Client: What stands out on this target is a glutamate in one of its loops, an acidic side chain facing the binder with an arginine close by. The target is UvrABC system protein C from the Parcubacteria group, and the binder is a nanobody.
Target sequence: MIFSGQKKLLLKKLSKSNPQAVAALKHINDVTLISRSELTGLPQSNRIEAYDISHFSGKETVGAMSVFVDGVADKDSYRLFNIKTVGNNDLLALQEMISRRLNHDEWPLPEIFLIDGGKPQIDFLSRLFSERRIARPIMGISKLAGDKLVFPAKTSKATKELAEQLKPTLLQARDEAHRFGNMARRRKMRVGKFATVKR
Starting nanobody, the first baseline: QVQLVESGGGLVQPGGSLRLSCAASGINFRASIVGWYRQAPGKQRELVARSFSEDEIEYADSVKGRFTISRDNDKSTVYLQMNSLKPEDTAVYYCNILYVSRSRAALTTSWGQGTQVTVSS

Modelled complex:
């Protein structure tokens, strides 16, 4: 059964990529459809966000965010952050990017924050989440450790088990964030001319 | 096949207490995010409480200090202890579980049928 709000969201997504599917979906009887968003009071997305930092030659650092919903990439929701923190400090760049992401109240909050990074980055960001009262897990994947999941020190066994079951999707999300950041790097032959998140 | 069965609702006077239960089957309950939502007539469904683990719990501001979520992983059951109930707490309460679909490696949501809680003098 499809709720009416879910049908509207699906139609909106399909109208951007497949107009023929939009026409087919309009023939479905809506009398039994009820929006899951209207029933829950907030959009309930099975959303995962993954983050990558890329340092360009010279002085520019770009943060890339990929988004997966229901195990599938949601490329329309991908975002670039032009990082203003100076230097090649991944930790400070991640802090800026995540802080700015958390200030976007109009974006759905993900169920999982995934960082392309190791234990020092994850422990630091976990402290930021505690200070900001963000009740969502943050975790990392470390390329140097063979794509092992990395968790804050206080992460429960249940959370680790859930993340391991999601690992195929988490790897795809990390790879998508990296790919998106690399495309942005290659396109920015000159500073700051392409669409990025300004705030 | 995931099934959720809520129980424990009913009619209670202001200041009273109720305990809701939600028994789950067909999932790895230990590795699931479990919670309670409620929907009053004419309002949107809202979060009441969520438990990622025994140590990571989220409460709506309106219920903090009065409601307690807990879980029994051996019985695959999540509970909501509701104390100091107010007329504003009147709603249908829904059990919610967020789990991983192994076939899709994706976060997946399941809902119970709802149980009515009415707080009236």
């Amino acid at each position: 059964m499809i709720f009416s709000g879910q049908k509207k969201l699906l139609l909106k997504k399909l109208s951007k990529s497949n107009p023929q599917a939009v026409a087919a979906l309009k023939h479905i009887n809506d009398v039994t459809l009820i929006s899951r968003s209207e029933l829950t009071g907030l959009p309930q997305s099975n959303r995962i966000e993954a983050y990558d930092i890329s340092h360009f030659s010279g002085k520019e650092t770009v943060g890339a965010m990929s988004v997966f919903v229901d195990g599938v990439a949601d490329k329309d929701s991908y975002r670039l952050f032009n990082i203003k923190t100076v230097g090649n400090n991944d930790l400070l760049a991640l802090q800026e990017m995540i802080s700015r992401r958390l200030n976007h109240d109009e974006w759905p909050l993900p169920e999982i924050f995934l960082i392309d990074g190791g234990k020092p980055q994850i422990d630091f960001l976990s402290r930021l989440f505690s200070e900001r009262r963000i009740a969502r897990p943050i975790m990392g994947i470390s390329k140097l450790a063979g794509d092992k999941l990395v968790f804050p020190a206080k992460t429960s066994k249940a959370t680790k088990e859930l993340a391991e079951q999601l690992k195929p999707t988490l790897l795809q999300a990390r790879d998508e964030a990296h790919r998106f950041g690399n495309m942005a790097r290659r396109r920015k032959m000159r500073v700051g001319k392409f669409a990025t998140v300004k705030r | 096949q995931v099934q959720l069965v809520e129980s424990g609702g009913g009619l209670v006077q202001p200041g009273g207490s109720l305990r809701l239960s939600c028994a789950a089957s067909g999932i790895n309950f230990r590795a699931s995010i479990v919670g309670w939502y409620r929907q009053a007539p004419g309002k949107q469904r809202e979060l009441v409480a969520r438990s990622f683990s025994e140590d990571e719990i989220e409460y709506a501001d309106s219920v903090k200090g009065r409601f307690t979520i807990s879980r029994d992983n051996d019985k695959s059951t999540v509970y909501l202890q509701m104390n100091s109930l107010k007329p504003e707490d009147t709603a249908v309460y829904y059990c919610n579980i967020l789990y991983v679909s192994r076939s899709r490696a994706a976060l997946t949501t399941s809902w119970g049928q709802g149980t009515q809680v009415t707080v009236s003098s």
How does the nanobody meet that glutamate?

Consultant: The glutamate is the target's Glu111, and the binder's Arg50, in CDR2, forms a salt bridge with it. The target's Arg136 lies near that pair. Around them, the target offers a helix carrying Glu161, Leu162, Gln165 and Leu166, and loops carrying Asn46, Asp70 and Pro137. Residues are numbered sequentially along each chain, not by an antibody scheme. The structures are computed too, and every outcome I give is a predicted shift in binding that nobody has measured.

Client: Start with Arg50 itself, then. What does the mutation R50T do?

Consultant: The R50T mutant is predicted to bind much more weakly, so the baseline stays. Arg50 pairs its positive charge with the target's Glu111, although it also sits near the like-charged Arg136. Threonine is shorter and uncharged, so the likely cost is the salt bridge. The mutant's interface isn't predicted reliably enough to show what replaces it.

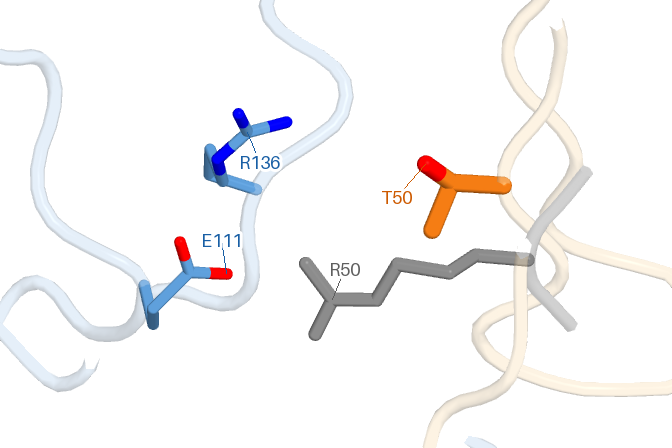
R50T in close-up, with the old side chain gray, the new one orange, and the target's Glu111 and Arg136 blue. Here and below, any dashes link polar atoms that lie close in one sampled model; the description keeps to bonds found in a majority of the models.

Client: Next is V34L + F52Y + I57L. Position 34 is in CDR1; 52 and 57 are in CDR2.

Consultant: This triple mutant comes out far ahead in the prediction and becomes the new baseline. Phe52 packs against the target's Pro137 and Thr159. Tyr52 instead hydrogen-bonds to Glu111 and Arg136 while packing on Arg136 and Pro137. Leu34 has no steady contact with the target, and Leu57 only grazes Ala135. Nearby, the binder's Glu56 gains hydrogen bonds to Ser156 and Thr159. Tyrosine's hydroxyl probably helps in this polar, charged spot, but the mutations arrive together, so none can claim the gain alone.

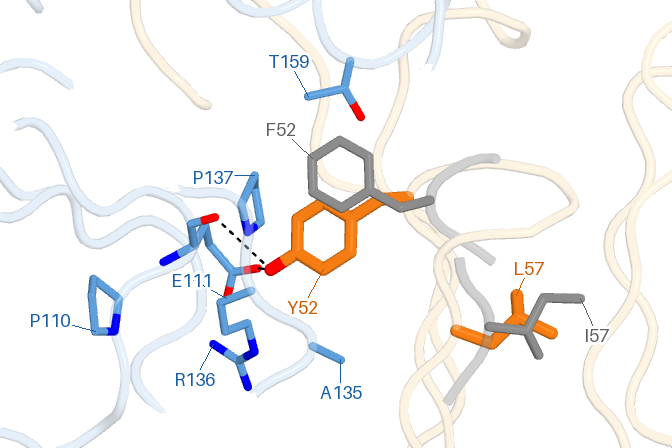
F52Y and I57L beside the target's Pro110, Glu111, Ala135, Arg136, Pro137 and Thr159.

Client: On that new baseline, what about S32I + Y52S + L107F, touching CDR1, CDR2 and CDR3 in turn?

Consultant: Predicted affinity falls sharply, and the baseline is kept. Before the change, Ser32 merely brushes the target's Leu162, Tyr52 bonds and packs around Glu111, Arg136 and Pro137, and Leu107 packs on Asn46, Glu111 and Leu166. Serine is too small to replace tyrosine's ring, which may be part of the loss. The mutant's pose is too uncertain to read new contacts from, and the three effects can't be separated.

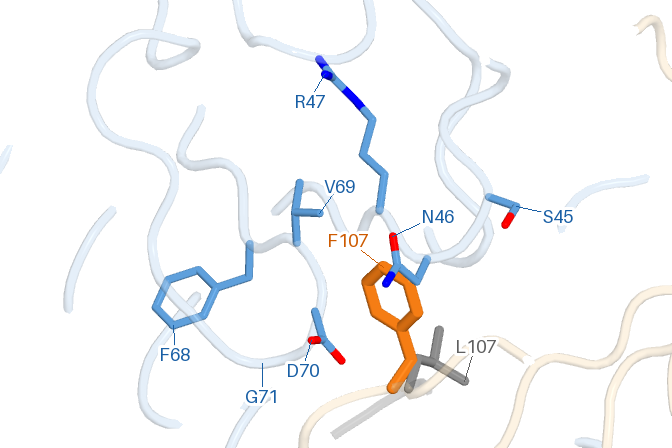
L107F laid onto the earlier design's pose, with the target's Ser45, Asn46, Arg47, Phe68, Val69, Asp70 and Gly71.

Client: Now a small change in CDR3: V100L.

Consultant: Small on paper, yet this mutant is predicted to bind much worse, and it isn't carried forward. Val100 packs against Leu162, Gln165 and Leu166 on the target's helix. Leucine is just as greasy but larger, so the suspicion is that the site has little room for the extra bulk. That remains an inference, because the mutant has no dependable modelled interface.

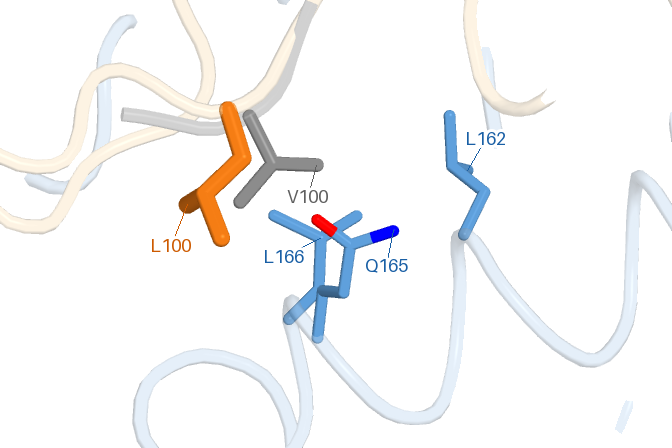
V100L laid onto the earlier design's pose, with the target's Leu162, Gln165 and Leu166.

Client: And V100H + A106R + T109S, all within CDR3?

Consultant: The combination is predicted to diminish binding severely, leaving the baseline unchanged. Val100 has the helix packing just described, Ala106 lightly touches the target around Asp70, Gly71, Leu166 and Thr169, and Thr109 hydrogen-bonds to Ser45. Histidine is bulkier and more polar than valine, a doubtful match for Leu162 and Leu166. With no trustworthy pose for the mutant, though, the blame can't be divided among the three.

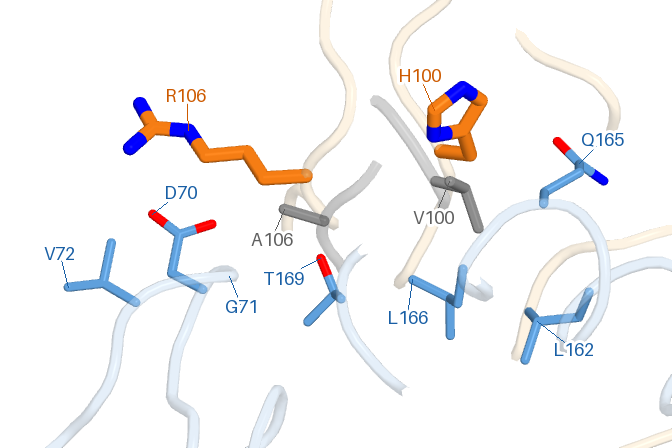
V100H and A106R laid onto the earlier design's pose, with the target's Asp70, Gly71, Val72, Leu162, Gln165, Leu166 and Thr169.

Client: Back in CDR1, could I33R give Glu111 a second positive partner?

Consultant: It does, but the mutant is predicted to bind more weakly, and the baseline stands. Ile33 packs on the target's Leu162. Arg33 leaves that contact, forms a salt bridge with Glu111 and packs on Pro137. Meanwhile the binder's Tyr52 shifts toward Ala135, losing its hydrogen bond to Glu111 and its packing on Pro137. Since Arg50 already serves Glu111, the added charge probably doesn't repay what it displaces.

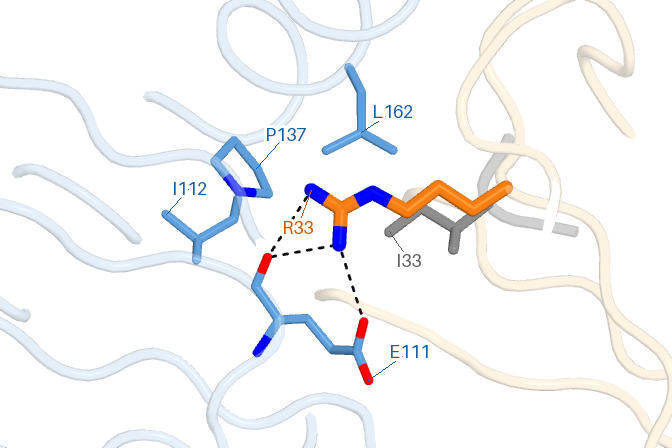
I33R beside the target's Glu111, Ile112, Pro137 and Leu162.

Client: What of S32Y + L107P, one mutation in CDR1 and one in CDR3?

Consultant: Predicted affinity drops by a wide margin, and the pair is set aside. Ser32 has only a glancing contact with Leu162, whereas Leu107 packs on the target's Asn46, Glu111 and Leu166. Proline is smaller and more rigid than leucine, so it may fill that space poorly. The mutant's contacts can't be modelled with confidence, and a tyrosine at 32 could also contribute.

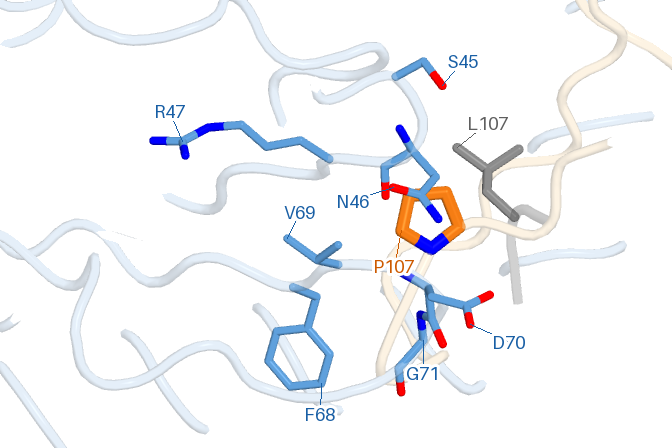
L107P laid onto the earlier design's pose, with the target's Ser45, Asn46, Arg47, Phe68, Val69, Asp70 and Gly71.

Client: Consider A31I in CDR1, by itself.

Consultant: A31I is predicted to bind more tightly, and it becomes the baseline. Ala31 already packs on the target's Glu161 and Leu162; Ile31 keeps both and adds Ala158. The binder's Thr108 also gains a hydrogen bond to Asp70, while Asn28 loses its bond to Glu161. The larger hydrophobic side chain likely covers more of the helix, enough to outweigh that lost bond.

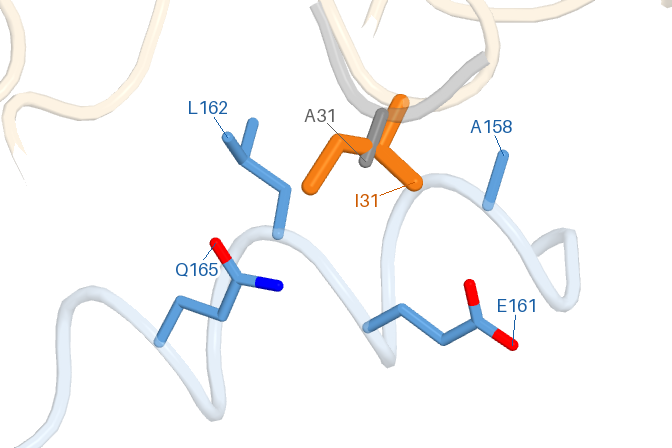
A31I beside the target's Ala158, Glu161, Leu162 and Gln165.

Client: With Ile31 in place, what does R30S + E56I do, in CDR1 and CDR2?

Consultant: Predicted binding is essentially unchanged, so the baseline is retained. Arg30 gives up a salt bridge with the target's Glu161, and Ser30 just skims Ala158. Glu56 exchanges a hydrogen bond to Thr159 for packing by Ile56 on Ala135, Arg136 and Pro137. The binder's Asp55 picks up hydrogen bonds to Ser156 and Thr159, but Thr108 and Thr109 lose theirs to Asp70 and Ser45. The gains and losses may roughly cancel.

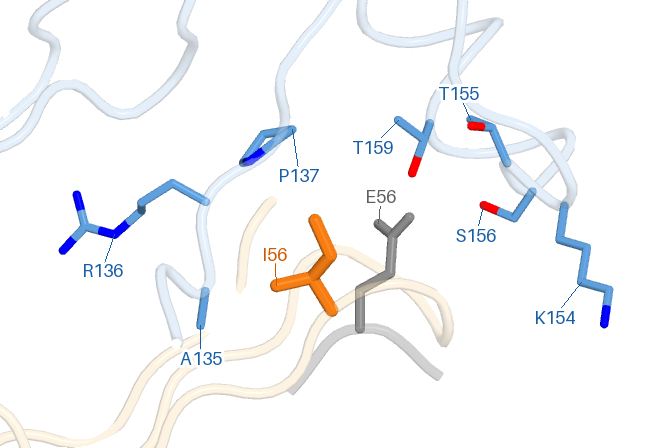
E56I beside the target's Ala135, Arg136, Pro137, Lys154, Thr155, Ser156 and Thr159.

Client: Then take R30S alone.

Consultant: Again there is no real difference in the prediction, and the baseline stays. The salt bridge to Glu161 disappears, leaving Ser30 with a faint contact to Ala158. So this bridge, unlike a charge pair that anchors an interface, probably contributes little. The result also suggests that E56I adds no clear net effect in the double mutant.

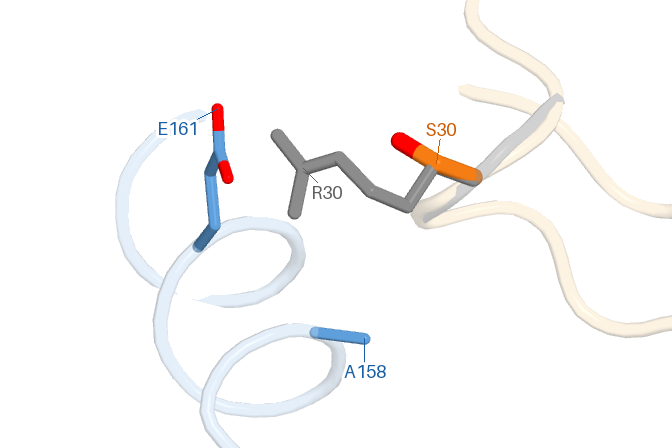
R30S beside the target's Ala158 and Glu161.

Client: In CDR3, how does A105G + A106R fare?

Consultant: The double mutant comes out ahead in the prediction and is the new baseline. Ala105 packs on the target's Pro168; Gly105 loses that but keeps its backbone hydrogen bond to Thr169. Ala106 makes only light contacts, while Arg106 packs on Gly71. Elsewhere, the binder's Asn96 gains a hydrogen bond to Ser45, though Arg104 loses one to the backbone of Asp70. Arginine's longer side chain may help by reaching more surface, but the two mutations aren't tested apart.

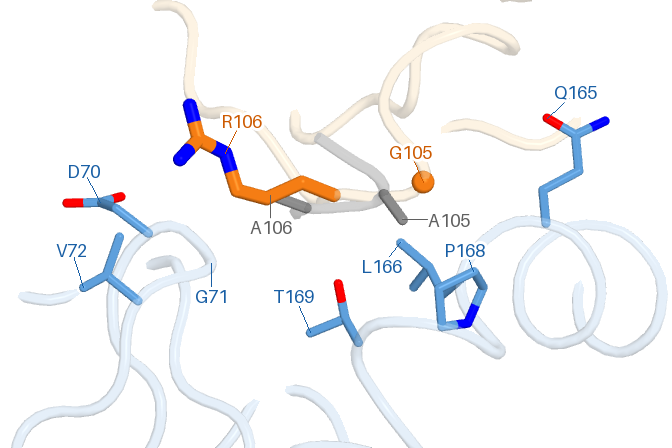
A105G and A106R beside the target's Asp70, Gly71, Val72, Gln165, Leu166, Pro168 and Thr169.

Client: And R50L + Y52K + T109I, spanning CDR2 and CDR3?

Consultant: This mutant is predicted to bind far more weakly, so nothing changes in the baseline. At stake are Arg50's salt bridge with Glu111, Tyr52's packing on Glu111, Arg136 and Pro137 with its hydrogen bond to Arg136, and Thr109's hydrogen bonds to Asn46 and Asp70. Uncharged leucine can't pair with Glu111, a plausible part of the loss. The new interface is unresolved, and the other mutations may matter as much.

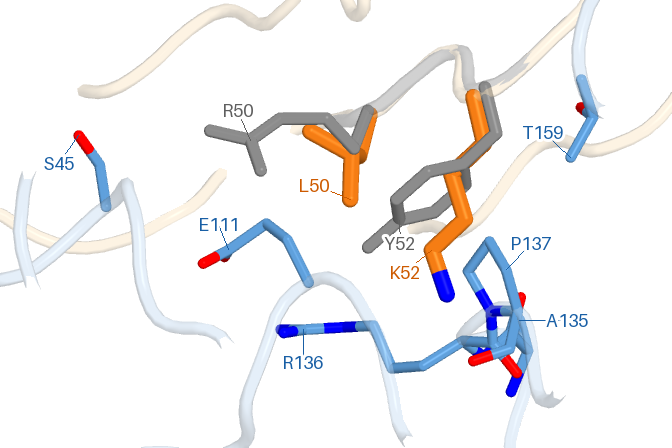
R50L and Y52K laid onto the earlier design's pose, with the target's Ser45, Glu111, Ala135, Arg136, Pro137 and Thr159.

Client: Does an aromatic side chain suit position 100? Try V100W.

Consultant: Predicted affinity falls, and Val100 remains. Trp100 still packs on Gln165 and Leu166 but loses Leu162. The binder's Asn96 and Gly105 also lose hydrogen bonds to Ser45 and Thr169. Tryptophan's bulk probably disturbs the neighboring fit. Size isn't the whole story, however: the smaller leucine is predicted to do greater harm, and the contacts don't explain why.

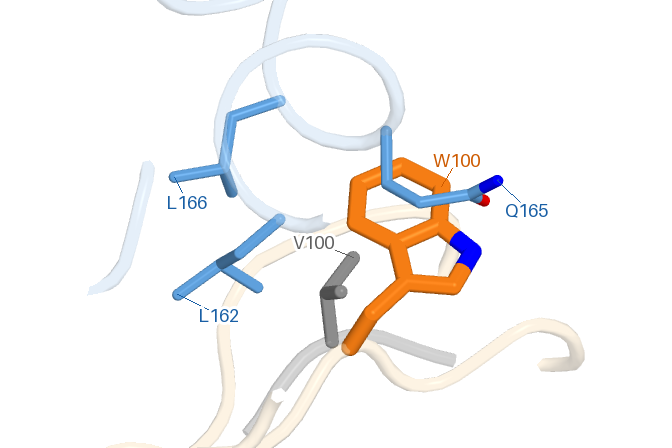
V100W beside the target's Leu162, Gln165 and Leu166.

Client: What about Y52F + G105R + R106F, in CDR2 and CDR3?

Consultant: The prediction puts this mutant behind, and the baseline holds. Phe52 gives up Tyr52's hydrogen bond to Arg136 and packs instead on Ile112, Pro137, Thr159 and Leu162. Arg105 adds hydrogen bonds to Gly71's backbone and Gln172, while Phe106 trades Gly71 for Asp70. Losing tyrosine's polar group may outweigh the added contacts, though the joint change can't prove it.

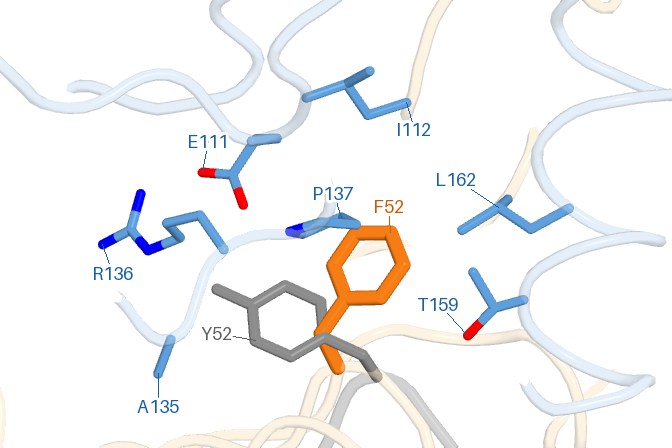
Y52F beside the target's Glu111, Ile112, Ala135, Arg136, Pro137, Thr159 and Leu162.

Client: Y52L changes that CDR2 position alone. What happens?

Consultant: Y52L is predicted to bind worse and isn't adopted. Leu52 packs on Pro137 and Thr159 but loses Tyr52's contacts with Glu111 and Arg136, including the hydrogen bond. Arg50 now lies close to the like-charged Arg136, and Glu56 loses its bond to Ser156's backbone. Leucine has neither a ring nor a polar group, so it likely serves this mixed surface less well.

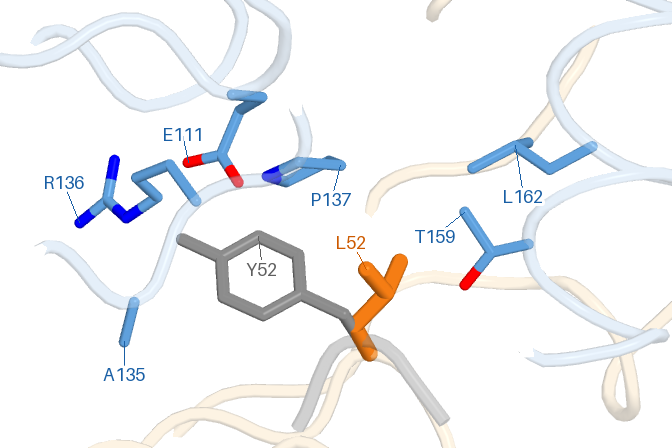
Y52L beside the target's Glu111, Ala135, Arg136, Pro137, Thr159 and Leu162.

Client: And I31V + R50L, in CDR1 and CDR2?

Consultant: The pair is predicted to weaken binding greatly, and the baseline is unchanged. Ile31 packs on Ala158, Glu161 and Leu162; Arg50 holds the salt bridge with Glu111. Removing that charge is the likelier problem, given the large predicted loss with R50T alone. Valine's smaller size could add to it, but the mutant's pose is too unsure to tell.

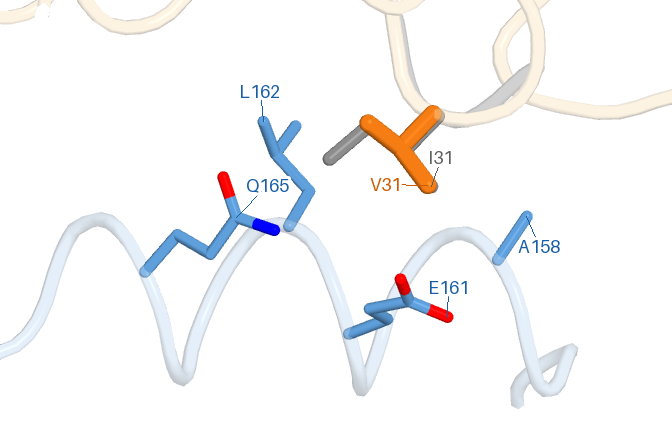
I31V laid onto the earlier design's pose, with the target's Ala158, Glu161, Leu162 and Gln165.

Client: Which design is the overall best, then?

Consultant: It is the baseline set by A105G + A106R, which also carries V34L, F52Y, I57L and A31I. It is predicted to bind far better than the starting nanobody.
Best design: QVQLVESGGGLVQPGGSLRLSCAASGINFRISILGWYRQAPGKQRELVARSYSEDELEYADSVKGRFTISRDNDKSTVYLQMNSLKPEDTAVYYCNILYVSRSRGRLTTSWGQGTQVTVSS

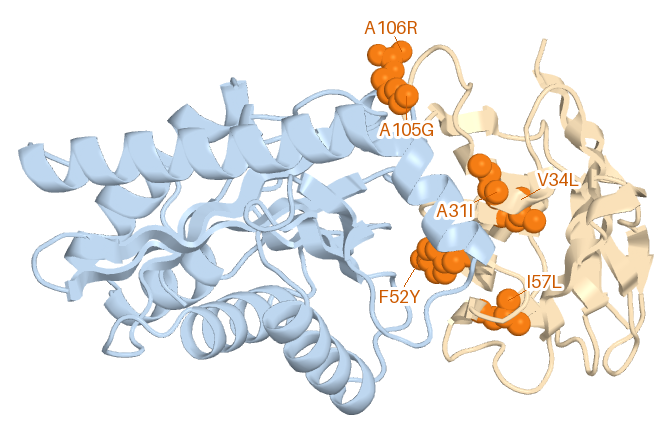
The whole final complex, with the target pale blue, the binder pale orange, and the side chains that differ from the start as orange spheres.

Client: So what does this target want from a binder?

Consultant: The predictions favor a positive charge at position 50, facing Glu111: threonine alone brings a large predicted loss, and both combinations with leucine there also fare badly. At 52 they favor tyrosine, which combines a ring with a polar group beside Arg136 and Pro137. Leucine alone is predicted to be worse; the evidence against phenylalanine, serine and lysine comes only from combinations.

Against the helix, the predictions favor compact, greasy side chains: valine at 100, and isoleucine at 31 and 33. Avoid enlarging 100, and avoid putting arginine at 33, even though it finds Glu111. Leucine at 107 looks worth keeping, but its replacements were never isolated. The same doubt applies to threonine at 109, and to glycine at 105 with arginine at 106, which are favored only as a pair.

Position 30 appears tolerant, since losing its salt bridge changes little in the prediction. The broader lesson is that a new contact isn't automatically a gain: it has to be worth more than the contacts it disturbs.